# HicA family toxin: notes on an antibody Fv interface

The target was a bacterial HicA family toxin, the toxin half of a type II toxin-antitoxin system. The binder was an antibody Fv, with its heavy chain marked H: and its light chain L:. Residues are numbered sequentially along each chain.

Target sequence: MKSLSSREVIKMLEADGWVHVRTKGDHHQYKHPTKPGRVTVAHPVKDIPPKTLRSIYRQAGWNWDERK

Starting binder: VH: EVQLVESGGSVVQPGRALRLSCAASGITIGSNPAYWVRQAPGKGLEWLGYITSIGGRTYYADSVKGRFTISRDNSKNTLYLQMNSLRIEDTAVYYCAKVVASGGEEGKWDIVWGQGTTVTVSS VL: QSVLTQPRSVSGSPGQSVTISCTGTSSDIGGFDNVSWYQQHPGKAPKFMIYDVSERASGVPDRFSGSKSGNTASLIISGLQAEDEADYYCSSALNPHGRVFGGGTQLTVL

Modelled complex:
């Protein structure tokens, strides 16, 4: 299964309009001007575990099944 | 001090085009999403669309989709609104607004507004 | 074009509390925790007051608070002061990429 780094996920979030609003330790929190909720990403992480990546997709409102 | 200053508003005839500018200082225009909002005389606020920080993706309200284009020039620290095929109902004060967040432990979020520029569309 | 309903006007006396309502649907206010409130004095740009239903923006006094229940959001202003006389707009996210504003409420301080 192809993994993504936290750096790659953060770029995807920023391209989708998510704004980095908080850092506590290595946890970075994002909010969106037009989407509900928040996304939390541990950074830096070279290879995000699959369960964590799926949770990020859900928080961001991204379709997990379109993931390749 | 964070400041946004709009310019380019004028009186134009229906069917014409106009480009508005929003010059930013004290912040980087490309760091977070930025929006355009308008307010017709004596009316409420209308969100027009935004541009994202990376890739510059743009999204528009249905009322202006296909006629208005949001862009930015990071080297000039400036946001733009290109308005084509202007109609009388586009008469309004146009504001730019910018999302600002520190990214610190406080988690605060703010929206900074410019003072607006007036567009009047009349024949 | 507004899908959020606000009362046209509210009034209160100095020191009192007022509540401004903002009613939408399950597709906006009812479905999202992304509700914000803006204050606008005559001839001025809007000022960001409340976000995420109840969070105060920087520099906003404690007497401004927000809440929601179902499809209705509320801005509560306690300890009303003369400078609070302004127009107030609610706004909500619309998935995927939009925002809507309420029609605005004129607050008069008598």
């Amino acid at each position: 299964m192809k993994s993504l780094s936290s750096r790659e996920v953060i770029k995807m979030l920023e391209a989708d309009g998510w704004v980095h609003v908080r850092t506590k330790g290595d946890h970075h929190q994002y909010k969106h001007p037009t989407k509900p909720g928040r996304v939390t990403v541990a950074h830096p992480v070279k290879d995000i575990p699959p369960k964590t990546l799926r949770s990020i997709y859900r928080q961001a409102g991204w379709n997990w099944d379109e993931r390749k | 001090e964070v400041q946004l200053v709009e310019s380019g508003g004028s009186v134009v005839q229906p069917g014409r085009a106009l480009r508005l500018s929003c010059a930013a200082s004290g912040i980087t225009i490309g760091s977070n999403p930025a929006y355009w909002v308008r307010q017709a005389p004596g009316k409420g606020l209308e969100w027009l669309g935004y541009i994202t920080s990376i890739g510059g993706r743009t999204y528009y309200a249905d009322s202006v989709k296909g006629r208005f284009t949001i862009s930015r020039d990071n080297s000039k620290n400036t946001l733009y609104l290109q308005m084509n095929s202007l109609r009388i109902e586009d008469t309004a004060v146009y504001y730019c607004a910018k999302v600002v967040a520190s990214g610190g432990e406080e988690g605060k979020w703010d929206i900074v507004w410019g003072q607006g520029t007036t567009v009047t569309v009349s024949s | 074009q507004s899908v959020l309903t606000q009362p046209r006007s509210v009034s209160g006396s100095p020191g009192q509390s007022v509540t401004i309502s903002c009613t939408g649907t399950s597709s906006d206010i009812g479905g999202f925790d992304n509700v914000s409130w803006y204050q606008q004095h005559p001839g001025k740009a809007p000022k960001f007051m409340i976000y995420d239903v109840s969070e105060r923006a920087s520099g906003v006094p404690d007497r401004f608070s927000g809440s929601k229940s179902g499809n209705t959001a509320s801005l509560i202003i306690s300890g009303l002061q003369a400078e609070d006389e302004a127009d107030y707009y609610c706004s909500s996210a619309l998935n995927p990429h939009g925002r809507v504003f309420g029609g605005g409420t004129q607050l008069t301080v008598l």

The structures and binding outcomes described here are all computed estimates, and only experiments could confirm them.

## The site

The antibody was modelled against one face of the toxin, made up of a helix end (Glu14, Ala15, Asp16), a strand (Val19 to Thr23) and a loop running from Lys31 to Arg38. In the starting design, CDR-H2 covered the helix end, where the side chain of H:Thr52 hydrogen-bonded to the backbone of target Ala15 and H:Arg57 formed a salt bridge with target Asp16. CDR-H3 lay along the strand, with backbone hydrogen bonds from H:Gly103 and H:Gly104 to target Thr23. The light chain covered the loop, with L:Phe32 against target Pro36 and L:Asp52 paired with target Lys31.

## The light chain over the proline loop, and the CDR-H3 tip

Trial 1 combined three substitutions. Once the H:Thr28Ser/H:Lys108Tyr/L:Asn34Leu variant was adopted, the binder was predicted to bind the target more tightly, and it became the reference. L:Asn34 had used its side chain to hydrogen-bond to the backbone of target His32 and Lys35. L:Leu34 gave that up and packed against target Thr34, Lys35 and Pro36, a surface that plausibly suits a nonpolar side chain. H:28 had no steady contact before or after, and H:108 only grazed target Val21, so the contacts point to L:34 without proving its role.

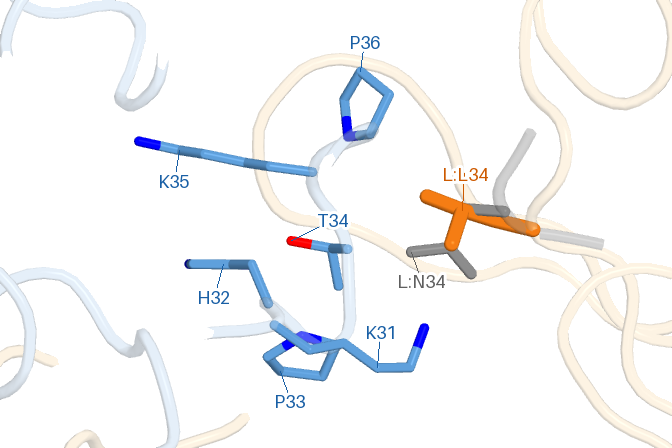
Close-up of L:Asn34Leu near target Lys31, His32, Pro33, Thr34, Lys35 and Pro36, with the old side chain gray, the new one orange and the target's residues blue. These views use one predicted model apiece and draw its polar contacts as dashes; some don't hold up in repeat predictions, and the text doesn't count them.

Trial 2 returned to the CDR-H3 tip. Binding by the H:Glu105Asp/H:Tyr108Glu/L:Leu94Ala variant was predicted to trail that of the reference by a wide margin, so the reference stayed. H:Glu105 had hydrogen-bonded through its backbone to target Arg22, H:Tyr108 had lightly touched target Val21, and L:Leu94 had made no steady contact. The variant could not be placed with confidence, so its contacts are unknown. Nothing in the old contacts clearly accounts for so large a drop.

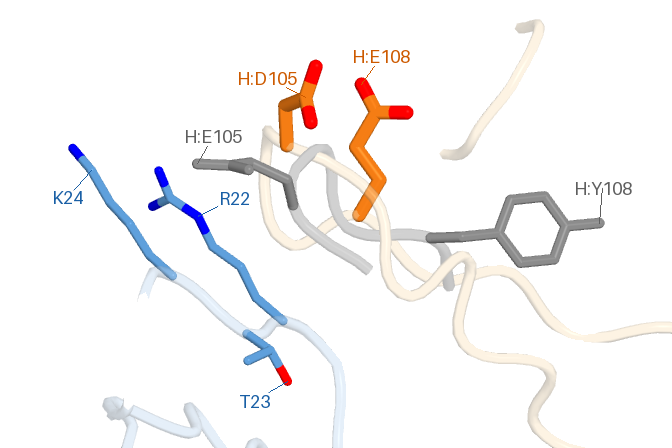
Close-up of H:Glu105Asp and H:Tyr108Glu near target Arg22, Thr23 and Lys24.

## The helix end and the strand pairing

Trial 3 touched both regions. H:Ser53Arg/H:Tyr59His/H:Gly103Ser and predicted binding to the target. Direction: sharply downward; the reference was kept. The side chain of H:Ser53 had held the backbone of target Glu14, H:Tyr59 had brushed target Asp16, and H:Gly103 had paired backbone to backbone with target Val21 and Thr23. No reliable pose emerged for the variant. One possible reason is that any side chain at H:103 crowded this close pairing, but the three changes were never separated.

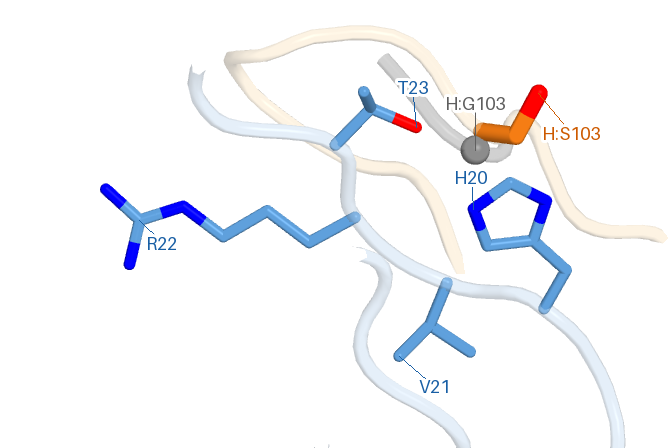
Close-up of H:Gly103Ser near target His20, Val21, Arg22 and Thr23.

Trial 4 moved along CDR-H3 and into CDR-L2. The H:Ala101Gln/H:Gly107Trp/L:Asp52Leu variant probably bound much less strongly, according to the model, and was not carried forward. H:Ala101 had packed on target Val21, and H:Gly107 had sat lightly by target Val21 and Arg22. L:Asp52 had formed salt bridges with target Lys31 and Arg38, which an uncharged leucine cannot do. That loss is a likely contributor, although the new arrangement was not modelled confidently and the other two substitutions may have mattered as well.

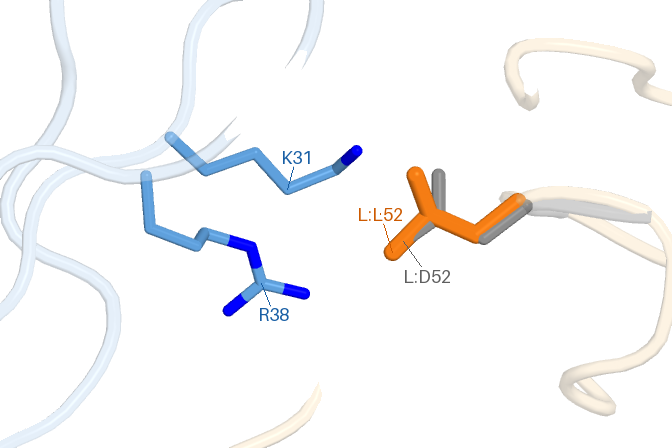
Close-up of L:Asp52Leu, with the variant laid onto the earlier design's pose, near target Lys31 and Arg38.

## The small pocket around Val19 and Pro33

Trial 5 changed the floor of the heavy-chain site. Once the H:Pro33Trp/H:Tyr35Val/H:Ala101Ser variant was adopted, the binder was predicted to bind the target far more loosely, and the reference remained in place. H:Pro33 had packed on target Gly17, Val19 and Pro33, with H:Tyr35 also against target Pro33 and H:Ala101 on target Val21. Tryptophan is much bulkier than proline, so crowding is a fair suspicion, but the model gave no dependable pose to test it.

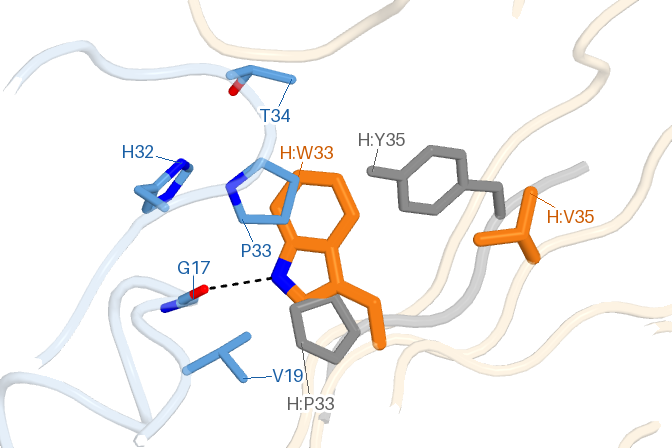
Close-up of H:Pro33Trp and H:Tyr35Val near target Gly17, Val19, His32, Pro33 and Thr34.

Trial 6 spanned three loops. Binding by the H:Asn32Leu/H:Thr52Val/L:Leu34Phe variant was predicted to fall far short of the reference, which was retained. H:Asn32 had packed on target Val19, H:Thr52 had hydrogen-bonded through its side chain to the backbone of target Ala15, and L:Leu34 had covered target Thr34, Lys35 and Pro36. Valine cannot make the hydrogen bond that threonine made, which may explain part of the loss. The variant's own contacts were too uncertain to read.

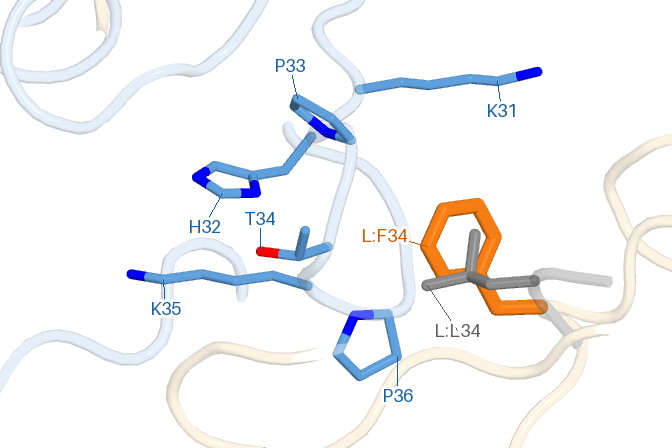
Close-up of L:Leu34Phe near target Lys31, His32, Pro33, Thr34, Lys35 and Pro36.

Trial 7 paired the pocket with the helix end. H:Pro33Ser/H:Ile54Arg and predicted binding to the target. Direction: downward, by a large step; the reference was unchanged. H:Pro33 had made the pocket contacts described above, and H:Ile54 had packed on target Lys11, Glu14 and Ala15. Serine is smaller and more polar than proline and would probably fill the pocket less well, while arginine brought a positive charge close to target Lys11. With no trustworthy pose, the trial could not say which change mattered more.

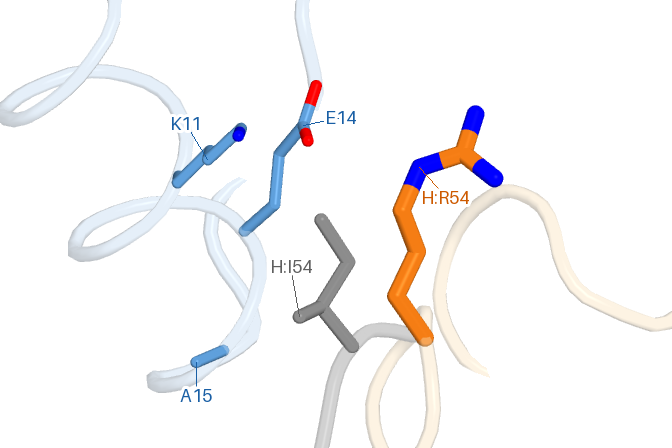
Close-up of H:Ile54Arg near target Lys11, Glu14 and Ala15.

Trial 8 stayed near target Val19. The H:Val99Ala/H:Tyr108Ile/L:Gly98Val variant probably bound much less strongly, on the computed ranking, and was set aside. H:Val99 had packed on target Val19, whereas H:Tyr108 and L:Gly98 had only light contact with target Val21 and Thr34. Alanine offers less nonpolar surface than valine, a plausible source of some of the loss. The variant's pose was again unclear, and the trial did not isolate H:99.

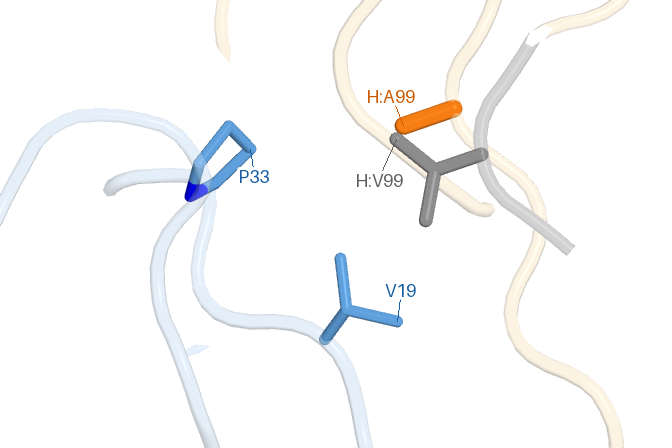
Close-up of H:Val99Ala near target Val19 and Pro33.

## The proline loop again

Trial 9 altered only the light chain. Once the L:Leu34Ser/L:His97Asn/L:Gly98Pro variant was adopted, the binder was predicted to bind the target much more loosely, so the reference held. This time the pose was readable. L:Ser34 kept its packing on target Pro36 but lost target Thr34 and Lys35, probably because it is smaller than leucine. L:Asn97 lost the light contacts of L:His97, and L:Pro98 still only grazed target Thr34. L:Ala93 gained packing on target Lys35, while H:Ser53 lost its hydrogen bond to the backbone of target Glu14.

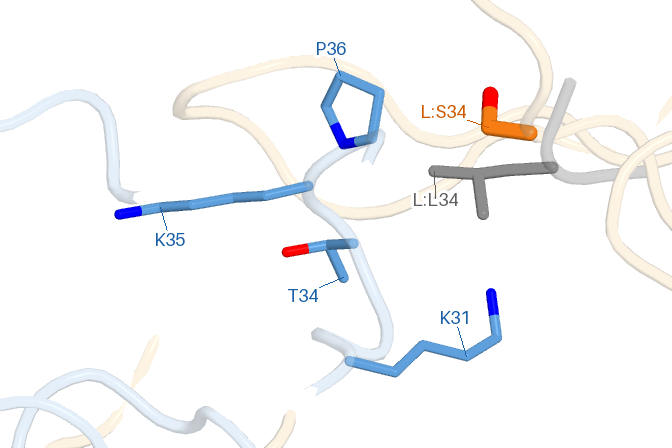
Close-up of L:Leu34Ser near target Lys31, Thr34, Lys35 and Pro36.

## Asp16 and the strand

Trial 10 went back to the heavy chain. Binding by the H:Arg57Val/H:Val99Gln/H:Gly103Lys variant was predicted to lag well behind that of the reference, which stayed as it was. H:Arg57 had packed on target Ala15 and formed the salt bridge with target Asp16, H:Val99 had packed on target Val19, and H:Gly103 had paired with the strand backbone. Valine carries no charge to answer target Asp16, so losing that salt bridge probably hurt. The share of each substitution stayed unknown, and the pose was not reliable.

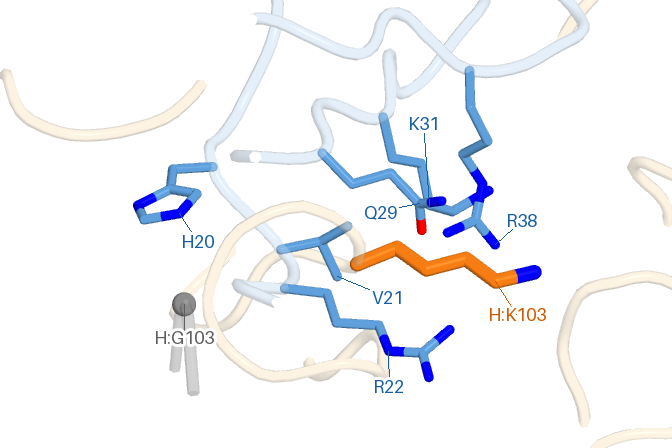
Close-up of H:Gly103Lys, with the variant laid onto the earlier design's pose, near target His20, Val21, Arg22, Gln29, Lys31 and Arg38.

## CDR-L3 beside Lys35

Trial 11 added two acidic residues. H:Ile111Glu/L:Pro96Glu and predicted binding to the target. Direction: upward; this variant became the new reference. H:111 had no steady target contact before or after. L:Pro96 had only light contact with target Thr34 and Lys35, whereas L:Glu96 packed on target Lys35, formed a salt bridge with it and hydrogen-bonded through its backbone to target Thr34. Opposite charges offer a simple explanation, though H:Ile111Glu was not tested apart.

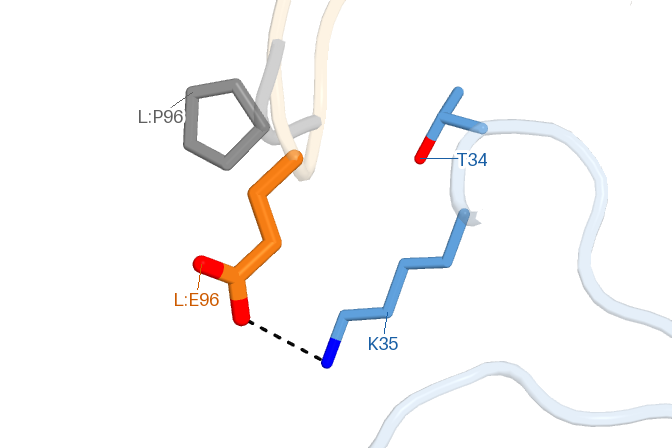
Close-up of L:Pro96Glu near target Thr34 and Lys35.

Trial 12 built on that loop. The H:Ser102Asn/L:Gly98Thr/L:Arg99Met variant probably bound more strongly, by the model's estimate, and replaced the reference. L:Arg99 had packed on target Thr34 and used its side chain to hydrogen-bond to the backbone of target Pro33; L:Met99 kept only the packing. L:Thr98 still sat lightly by target Thr34, and H:Asn102 touched target His20 as well as Val21. The unchanged L:His97 gained a hydrogen bond to target Asp16 and packing on target Asp16 and Lys35, which may have outweighed the lost bond.

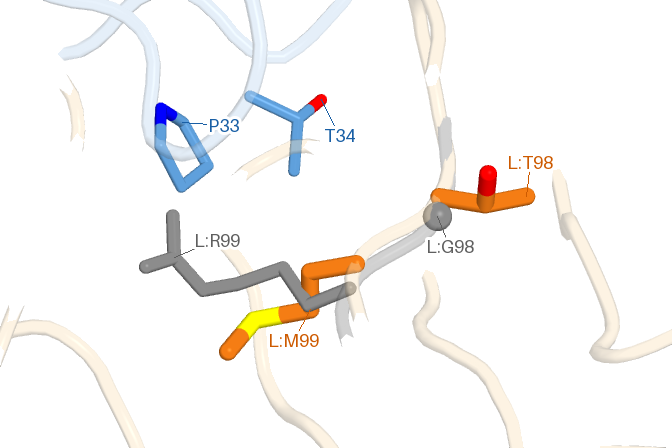
Close-up of L:Arg99Met and L:Gly98Thr near target Pro33 and Thr34.

## The helix edge and the H:Tyr50 contact

Trial 13 tried arginine at H:54 again, with a different partner. Once the H:Ile54Arg/L:Phe32Tyr variant was adopted, the binder was predicted to bind the target about as before, and the reference was kept. H:Arg54 packed on target Lys11 and Glu14 but lost target Ala15, and its charge sat near the like charge of Lys11. L:Tyr32 still packed on target Pro36. H:Thr52 lost its packing on target Ala15. Contact with acidic Glu14 may have offset the repulsion from Lys11.

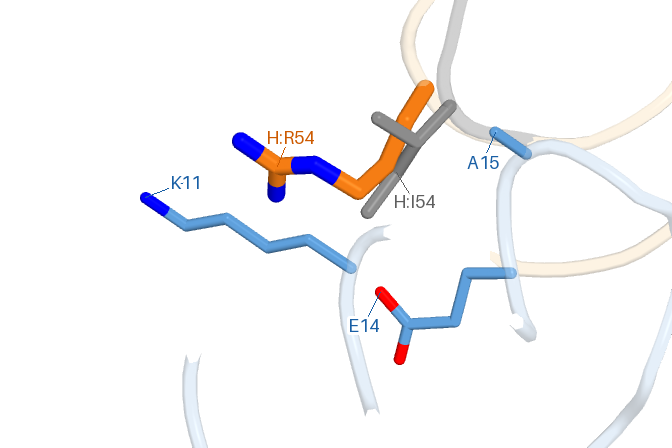
Close-up of H:Ile54Arg near target Lys11, Glu14 and Ala15.

Trial 14 tested three positions. Binding by the H:Tyr50Phe/L:Leu34Pro/L:Thr98Pro variant was predicted to drop far below that of the reference, which was retained. H:Tyr50 had packed on target His32 and Pro33, but H:Phe50 merely grazed target Thr34. L:Pro34 kept the packing of L:Leu34, and L:Pro98 kept its light touch. Nearby, L:Glu96 lost its backbone hydrogen bond to target Thr34 and its packing on Lys35, and L:His97 lost its hydrogen bond to target Asp16. The prolines may have reshaped the light-chain loops, but this remains a guess.

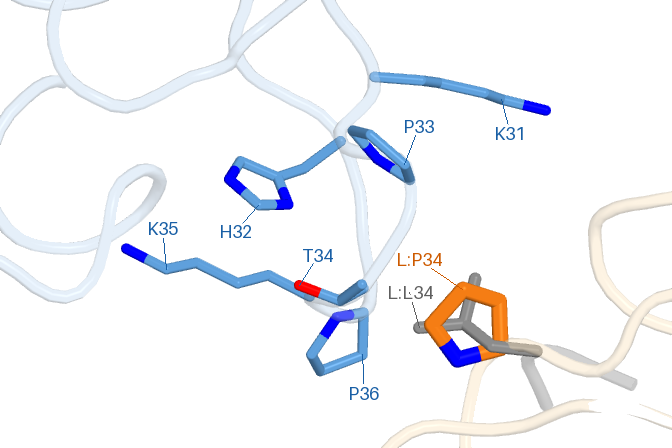
Close-up of L:Leu34Pro near target Lys31, His32, Pro33, Thr34, Lys35 and Pro36.

Trial 15 changed H:50 once more. H:Tyr50Lys/L:Thr98Ser and predicted binding to the target. Direction: strongly downward; the reference stood. H:Lys50 formed a hydrogen bond to target Thr34 but lost the packing of tyrosine on target His32 and Pro33, probably because it has no aromatic ring. L:Ser98 kept the slight contact with target Thr34. H:Thr52 lost its packing on target Ala15, and L:His97 lost both of its contacts with target Asp16.

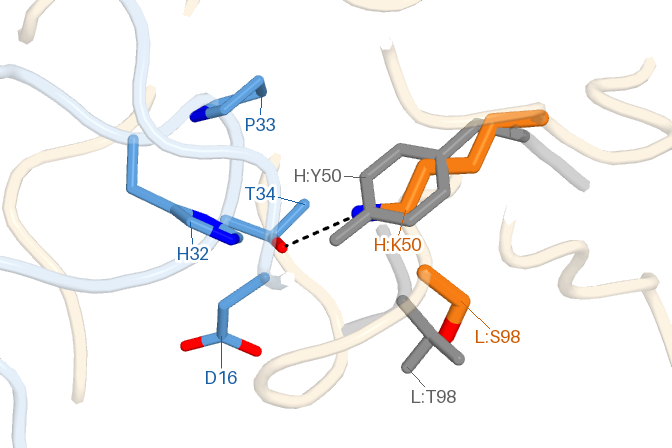
Close-up of H:Tyr50Lys and L:Thr98Ser near target Asp16, His32, Pro33 and Thr34.

## The final design

The best-ranked design was the Trial 12 variant, which also carried the substitutions from Trials 1 and 11. It was predicted to bind far better than the starting antibody, with moderate confidence in its modelled interface.

Final binder: VH: EVQLVESGGSVVQPGRALRLSCAASGISIGSNPAYWVRQAPGKGLEWLGYITSIGGRTYYADSVKGRFTISRDNSKNTLYLQMNSLRIEDTAVYYCAKVVANGGEEGYWDEVWGQGTTVTVSS VL: QSVLTQPRSVSGSPGQSVTISCTGTSSDIGGFDLVSWYQQHPGKAPKFMIYDVSERASGVPDRFSGSKSGNTASLIISGLQAEDEADYYCSSALNEHTMVFGGGTQLTVL

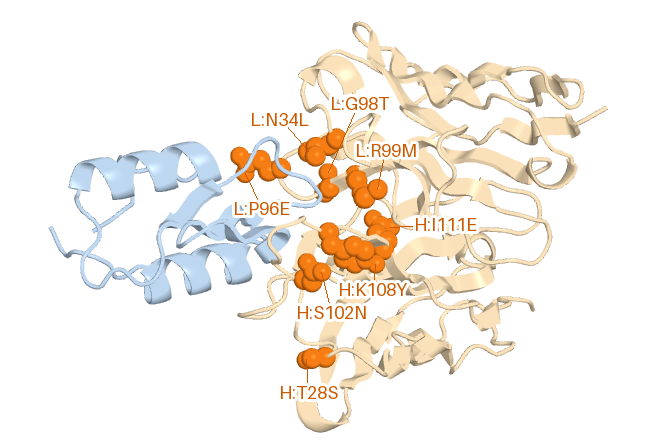
The whole final complex, with the target in pale blue, the binder in pale orange and the side chains that differ from the start shown as orange spheres.

## What this target wants from a binder

The predictions favored charge matched to charge. Acidic residues at L:52 and L:96 faced target Lys31, Arg38 and Lys35, and H:Arg57 faced target Asp16. Removing the charge at L:52 or H:57 coincided with large predicted losses, though always alongside other changes.

Around target Val19 and Pro33, they favored compact, mostly nonpolar residues: H:Pro33, H:Val99 and H:Ala101. Larger, smaller or more polar replacements all sat in variants that ranked far worse. H:Tyr50 belonged to the same area, and neither phenylalanine nor lysine appeared to replace it. Glycine at H:103 looked best left alone beside the strand, and the side-chain hydrogen bonds of H:Thr52 and H:Ser53 to the helix end seemed worth keeping.

Over target Thr34 to Pro36, leucine was the favored residue at L:34. Phenylalanine, serine and proline there all came in poorly ranked groups, so being nonpolar was not enough. At L:98, threonine belonged to the best design, while valine, proline and serine appeared only in weaker ones. H:54 looked more forgiving, since arginine there was predicted to be neutral in one pairing. Because every trial combined substitutions, these preferences are best tested one position at a time.